Biochemist: The target is a nucleotidyltransferase domain-containing protein from Paenibacillus.

Target sequence: MKMIIFKVSGVLMKKEVSPDVLRSAKLFSEELLKRYLSIEQVLLFGSQVNGTAKPNSDIDILVIVHDYDEREAINREGFQIKYEIDQRIHFNAVTYEFNEPFIDRIRPGAVEIYSK

Starting nanobody: QVQLQESGGGLVQAGGSLRLSCAASGSITSDDAMGWYRQAPGKQRELVAVIGEKRTKYADSVKGRFTISRDNAKNTVYLQMDSLRPEDTAVYYCNALQLGRSPREYWGQGTQVTVSS

Modelled complex:
Amino acid sequence: MKMIIFKVSGVLMKKEVSPDVLRSAKLFSEELLKRYLSIEQVLLFGSQVNGTAKPNSDIDILVIVHDYDEREAINREGFQIKYEIDQRIHFNAVTYEFNEPFIDRIRPGAVEIYSK
Amino acid sequence: QVQLQESGGGLVQAGGSLRLSCAASGSITSDDAMGWYRQAPGKQRELVAVIGEKRTKYADSVKGRFTISRDNAKNTVYLQMDSLRPEDTAVYYCNALQLGRSPREYWGQGTQVTVSS
Repeated sequence: MKMIIFKVSGVLMKKEVSPDVLRSAKLFSEELLKRYLSIEQVLLFGSQVNGTAKPNSDIDILVIVHDYDEREAINREGFQIKYEIDQRIHFNAVTYEFNEPFIDRIRPGAVEIYSK
Repeated sequence: QVQLQESGGGLVQAGGSLRLSCAASGSITSDDAMGWYRQAPGKQRELVAVIGEKRTKYADSVKGRFTISRDNAKNTVYLQMDSLRPEDTAVYYCNALQLGRSPREYWGQGTQVTVSS
């Protein structure tokens, strides 16, 4: 387990994330960034970061984009990318404009993989 | 498990109107974004309109002619299509992004809209 430090409202938080999960999330983020221009943030969330992960748990990734057309493209095309990296990855691309309440609930407890 | 059921498609003359409906079943709530996409023969699927809790967005090609609306009590989204043109001919798909711990995107089966000249 690898300890990850992040800030929530000025308080540093520590999370334990498996190194292989973190590696897979980072590789997935890097591949998306090569193809899409409006990605603002990539978050790891869910059981992998809240201490409830089991051996076959999904790797939950939220991709926050600005361009709504890129949201659909990522959701359509990211399946092939995750297949080549780690089949446990479950991802969704969302926009802050239309998914603000959900993003605001997820971000405080998430591990940030990428930020523009 | 979410199911999306479109209705209201059909054949209409240019200048006419149609109203599409999409009823969502299962775990879709008012927090979830819903919308309409369309795909014409030989073209890629494109966004038509999307509605979130506070905002709407329209493709430039339909602004002023189409109106998206939502009835949260019925968990149903509507697309009012006025001043229809032959180029609006397409299969129209309902879309929902279910929010939660693990977001899921759902698509309806599609409904055909055909606008004759």

All structures and binding outcomes here are predictions, with no experimental measurements behind them.

Numbering each chain sequentially, what happens with N to W at position 95 and R to S at position 101, in the binder's CDR3?

Structural biologist: Predicted binding is weaker. N95 only grazes target R71, and R101 target F45 and F102. The variant has no reliable pose, so the cause is unclear. The starting nanobody remains the working design.

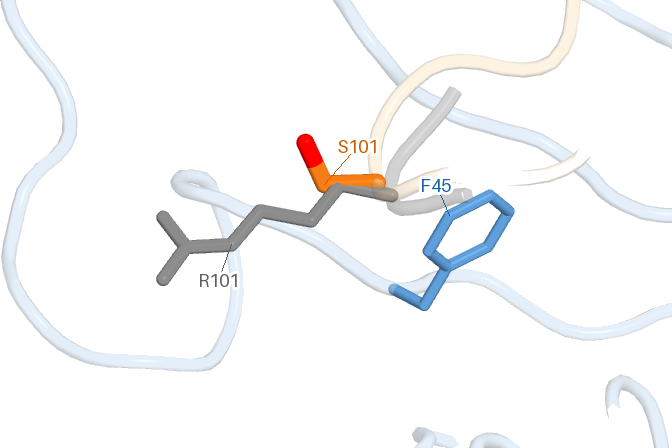
R to S at position 101 beside target F45, with the old side chain gray, the new one orange and the target blue. Each close-up shows one of several predicted models, with close polar atoms joined by dashes; the description keeps to bonds found in a majority of the models.

Biochemist: And D to L at position 31, in CDR1?

Structural biologist: Predicted affinity is essentially unchanged. The aspartate brushes target R105 and leucine finds no lasting partner, suggesting little is at stake here. D31 stays.

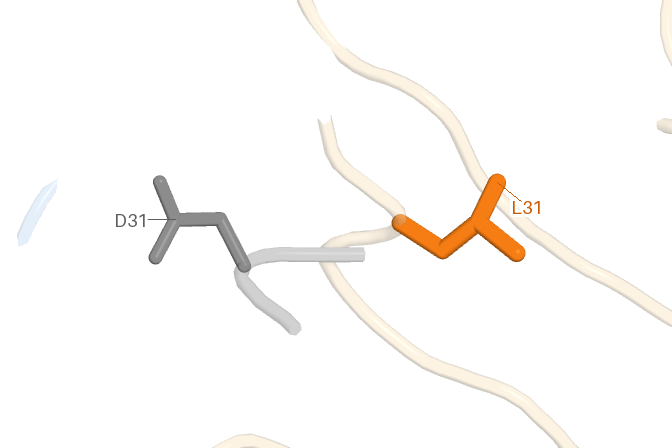
D to L at position 31, with the old binder overlaid on the new pose and no target residue near enough to draw.

Biochemist: What about R to K at position 55 in CDR2, with R to D at position 101 and S to R at position 102 in CDR3?

Structural biologist: Predicted affinity increases, and this becomes the working design. Where serine hardly reaches the target, R102 forms salt bridges with target D58 and D60 and lies against F45 and H90. K55 preserves the packing on target E97 and F98, while D101 remains peripheral. Binder G100 gains a backbone hydrogen bond to target R105. A long cation reaching an acidic pair is the likeliest explanation, though no substitution is isolated.

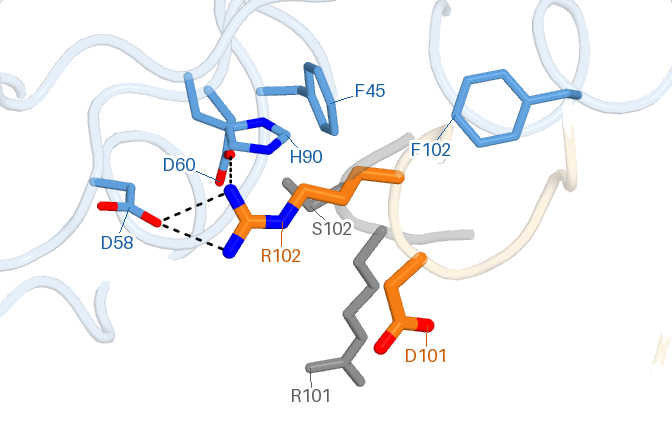
S to R at position 102 and R to D at position 101, with target F45, D58, D60, H90 and F102.

Biochemist: How about V to F at position 50 in CDR2, plus L to Y at position 99 and R to N at position 102?

Structural biologist: Predicted binding is far weaker, with no dependable pose. In the working design, V50 rests on target Y68 and F98, and L99 on target N99 and F102. Larger rings may crowd those spots, and neutral asparagine cannot replace arginine's salt bridges.

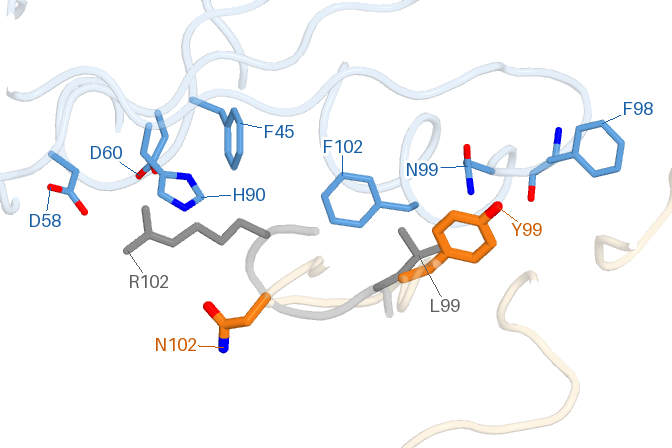
R to N at position 102 and L to Y at position 99, overlaid on the earlier pose, with target F45, D58, D60, H90, F98, N99 and F102.

Biochemist: Take D to N at position 31, G to T at position 52 and L to F at position 99, one in each CDR.

Structural biologist: Predicted affinity decreases sharply, and the binder cannot be placed with confidence. D31 and G52 only skim target F98 beforehand. An aromatic replacement for binder L99 is again a suspect, but the other substitutions could also contribute.

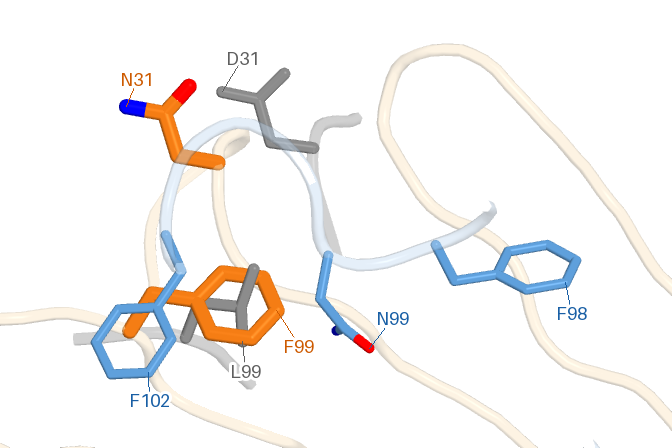
L to F at position 99 and D to N at position 31, with target F98, N99 and F102.

Biochemist: What of D to L at position 31, I to M at position 51 and G to W at position 100?

Structural biologist: This variant's predicted binding is weaker. L31 and M51 lose their predecessors' faint contact with target F98. W100 keeps the backbone hydrogen bond to target R105, but binder P103 loses its own to target N92. Tryptophan may shift CDR3, at a cost that a new bond from binder Q44 to target R76 fails to offset.

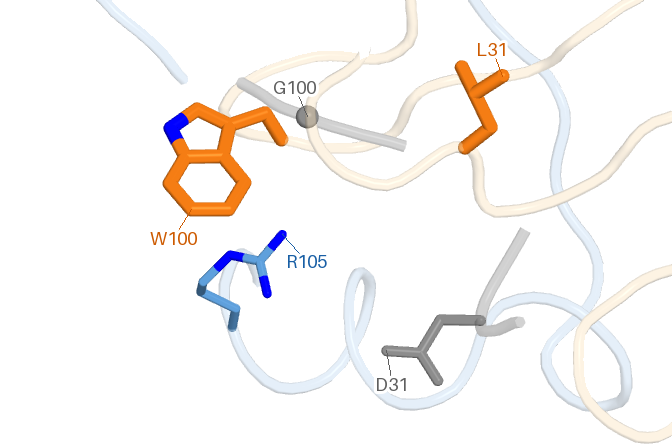
G to W at position 100 and D to L at position 31, with target R105.

Biochemist: And A to P at position 33 in CDR1, with L to E at position 97 in CDR3?

Structural biologist: Predicted binding is stronger, so both join the working design. The old side chains make only glancing contacts. Now P33 sits against target F98, while binder E97 forms a salt bridge with target R71 and hydrogen bonds to Y68 and N99. Both look complementary: a nonpolar ring on an aromatic, and a carboxylate among hydrogen bond donors.

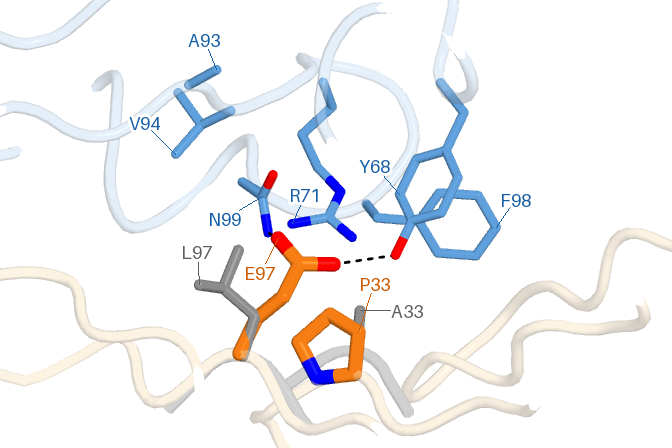
L to E at position 97 and A to P at position 33, with target Y68, R71, A93, V94, F98 and N99.

Biochemist: What comes of K to L at position 55, L to V at position 99 and R to K at position 104?

Structural biologist: A large decrease in predicted affinity, without a trustworthy pose. Leucine removes a positive charge beside target E97, and shorter valine may fit poorly against target N99 and F102. Binder R104 scarcely meets target N92, making it a less obvious cause.

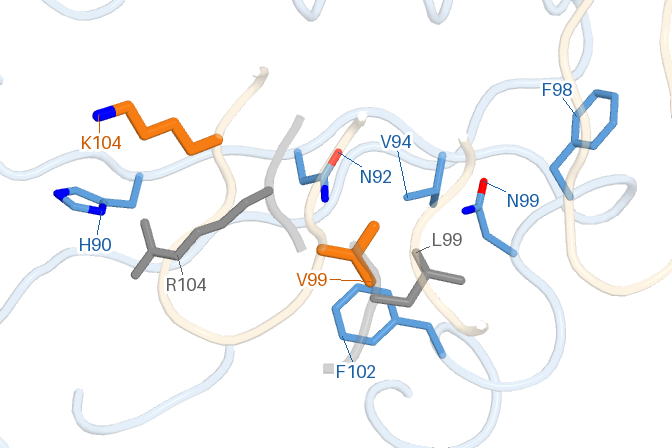
L to V at position 99 and R to K at position 104, with target H90, N92, V94, F98, N99 and F102.

Biochemist: What does P to M at position 103 do alone?

Structural biologist: Predicted binding stays about level. Methionine keeps the packing on target N92 and F102 and adds V94, but loses the backbone hydrogen bond to N92. The salt bridge from binder R45 to target E72 also disappears. Gains and losses may cancel, and the working design keeps proline.

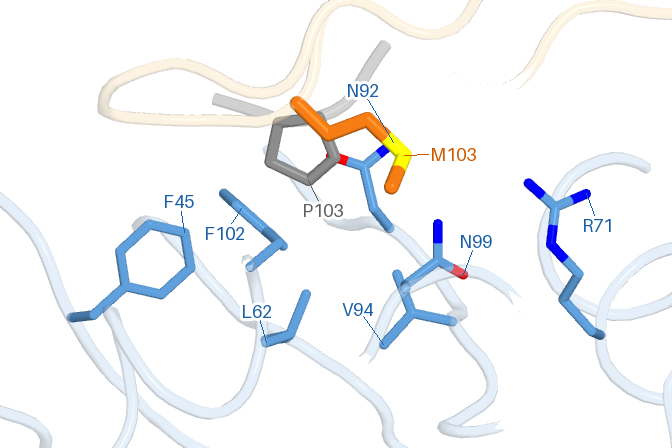
P to M at position 103, with target F45, L62, R71, N92, V94, N99 and F102.

Biochemist: In CDR2, how about I to S at position 51 and K to Y at position 55?

Structural biologist: Predicted binding is much weaker, and no convincing pose emerges. I51 is marginal to target F98, whereas K55 lies along target E97 and F98. Both variants that remove this positive charge fare badly, suggesting it matters, although neither changes it alone.

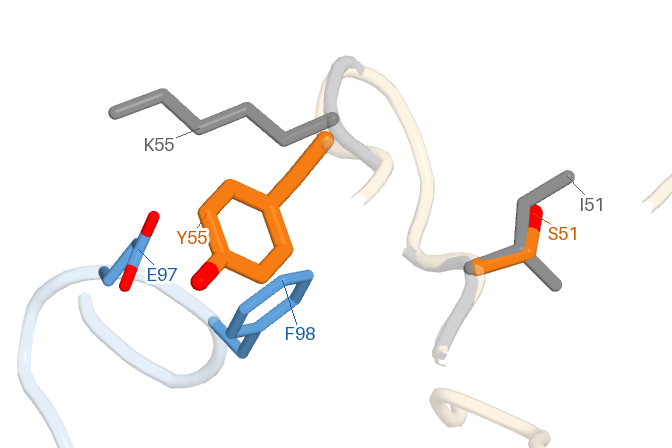
K to Y at position 55 and I to S at position 51, overlaid on the earlier pose, with target E97 and F98.

Biochemist: And G to S at position 100, R to K at position 102 and P to S at position 103?

Structural biologist: Predicted affinity decreases. S100 retains the backbone bond to target R105. K102 still pairs with target D58 and D60 but loses the packing on H90. S103 hydrogen bonds to target N92 but gives up F102. These positions keep their polar partners, so lost packing is a plausible cause.

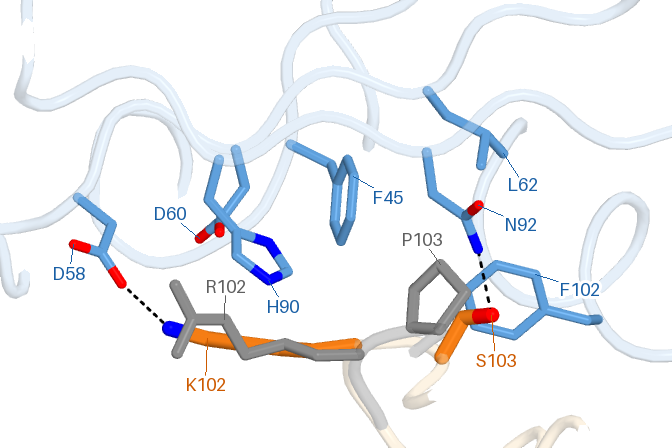
R to K at position 102 and P to S at position 103, with target F45, D58, D60, L62, H90, N92 and F102.

Biochemist: What about L to Q at position 99?

Structural biologist: Predicted affinity increases, and Q99 enters the working design. Like leucine, it rests against target N99 and F102, but it adds a hydrogen bond to N99 and a backbone hydrogen bond to R105. Nearby, binder Y37 switches its hydrogen bond from target R71 to E72. This substitution earns the credit alone, probably because a slender chain with an amide tip suits a partly polar, partly aromatic site.

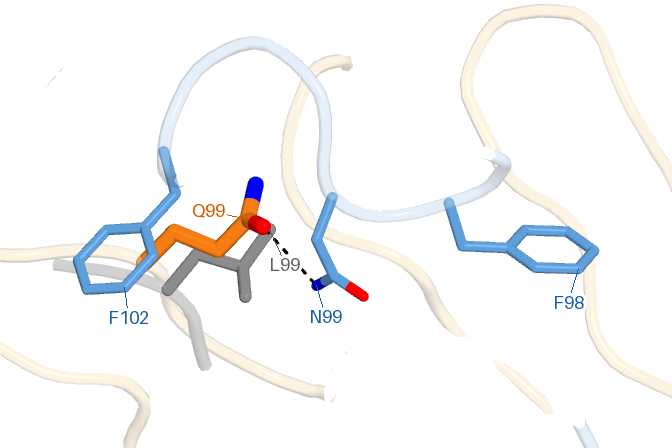
L to Q at position 99, with target F98, N99 and F102.

Biochemist: Consider I to E at position 51, G to Q at position 52 and R to K at position 102.

Structural biologist: Here predicted binding is weaker. E51 has no stable partner, and Q52 settles on target F98 while binder K55 loses its packing there. K102 keeps both salt bridges but loses contact with target H90. Arginine's flat guanidinium may offer more than charge, though the CDR2 changes confound the comparison.

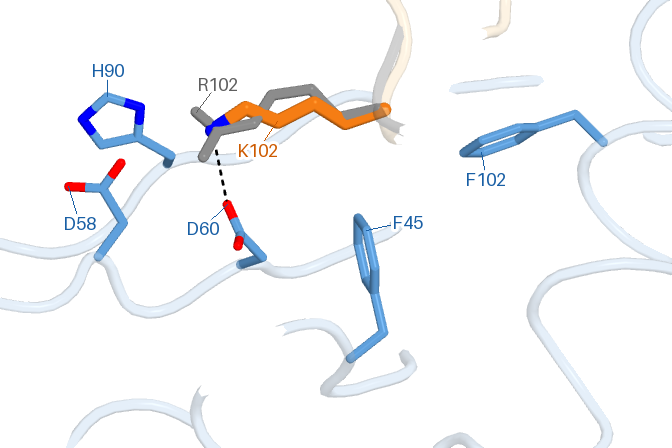
R to K at position 102, with target F45, D58, D60, H90 and F102.

Biochemist: How do E to G at position 53, P to I at position 103 and E to F at position 105 fare?

Structural biologist: Predicted binding is stronger, and all three carry forward. Position 53 in CDR2 has no persistent contact either way. I103 covers target N92 and F102 as proline does. F105 surrenders glutamate's salt bridge to target R71 and only brushes R71, N75 and N92. These contacts do not explain the gain.

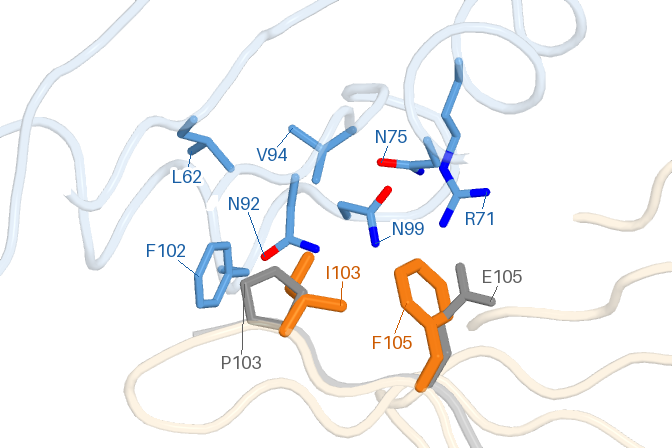
P to I at position 103 and E to F at position 105, with target L62, R71, N75, N92, V94, N99 and F102.

Biochemist: And V to F at position 50, T to Y at position 56 and D to Y at position 101?

Structural biologist: Predicted affinity decreases greatly. F50 still meets target Y68 and F98, and Y56 stays peripheral. Y101 even gains hydrogen bonds to target D60 and the S47 backbone. Binder E97 now lies near target E72, which may be repulsive, but the contacts leave so large a loss mostly unexplained.

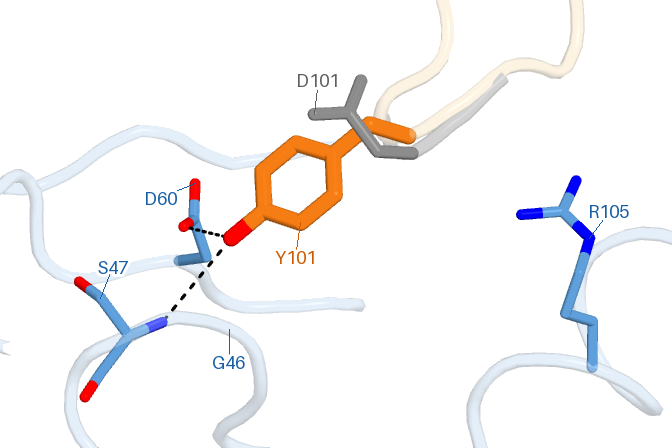
D to Y at position 101, with target G46, S47, D60 and R105.

Biochemist: What about E to P at position 97?

Structural biologist: Predicted binding is far weaker. Proline loses glutamate's salt bridge to target R71 and hydrogen bond to N99. Binder Q99 also loses its bond to target N99, and R102 its packing on target D58 and H90, so proline may distort CDR3 as well as removing the charge.

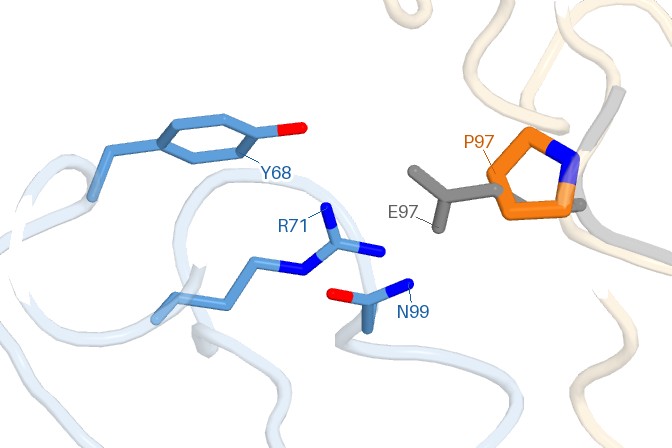
E to P at position 97, with target Y68, R71 and N99.

Biochemist: Which design is best overall?

Structural biologist: The working design, whose predicted binding is far stronger than the starting nanobody's. It has acquired P33, G53, K55, E97, Q99, D101, R102, I103 and F105.

Its sequence: QVQLQESGGGLVQAGGSLRLSCAASGSITSDDPMGWYRQAPGKQRELVAVIGGKKTKYADSVKGRFTISRDNAKNTVYLQMDSLRPEDTAVYYCNAEQQGDRIRFYWGQGTQVTVSS

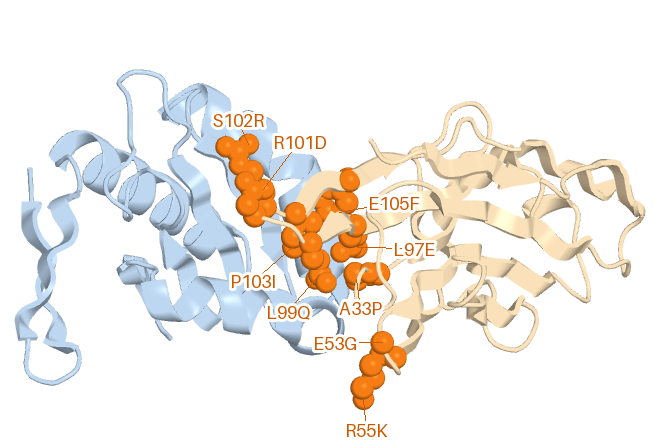
The final complex, with the target pale blue, the binder pale orange and side chains that differ from the start as orange spheres.

Biochemist: So what does this target want from a binder?

Structural biologist: The predictions favor a CDR3 that combines polar pairing with close packing. That means glutamate at 97 for target R71 and N99, glutamine at 99 for target N99 and F102, and arginine at 102 for target D58, D60 and H90. A nonpolar residue at 103 covers target N92 and F102, while the binder backbone at 99 and 100 holds target R105.

Outside CDR3, they favor keeping binder P33, L47, V50, K55 and K57 around the aromatic patch of target Y68 and F98, with framework Y37 against target E72.

They argue most directly against proline at binder position 97. Less certainly, because those substitutions come in groups, they disfavor phenylalanine at 50, aromatics or valine at 99, an uncharged residue at 55, and replacing arginine at 102, even with lysine.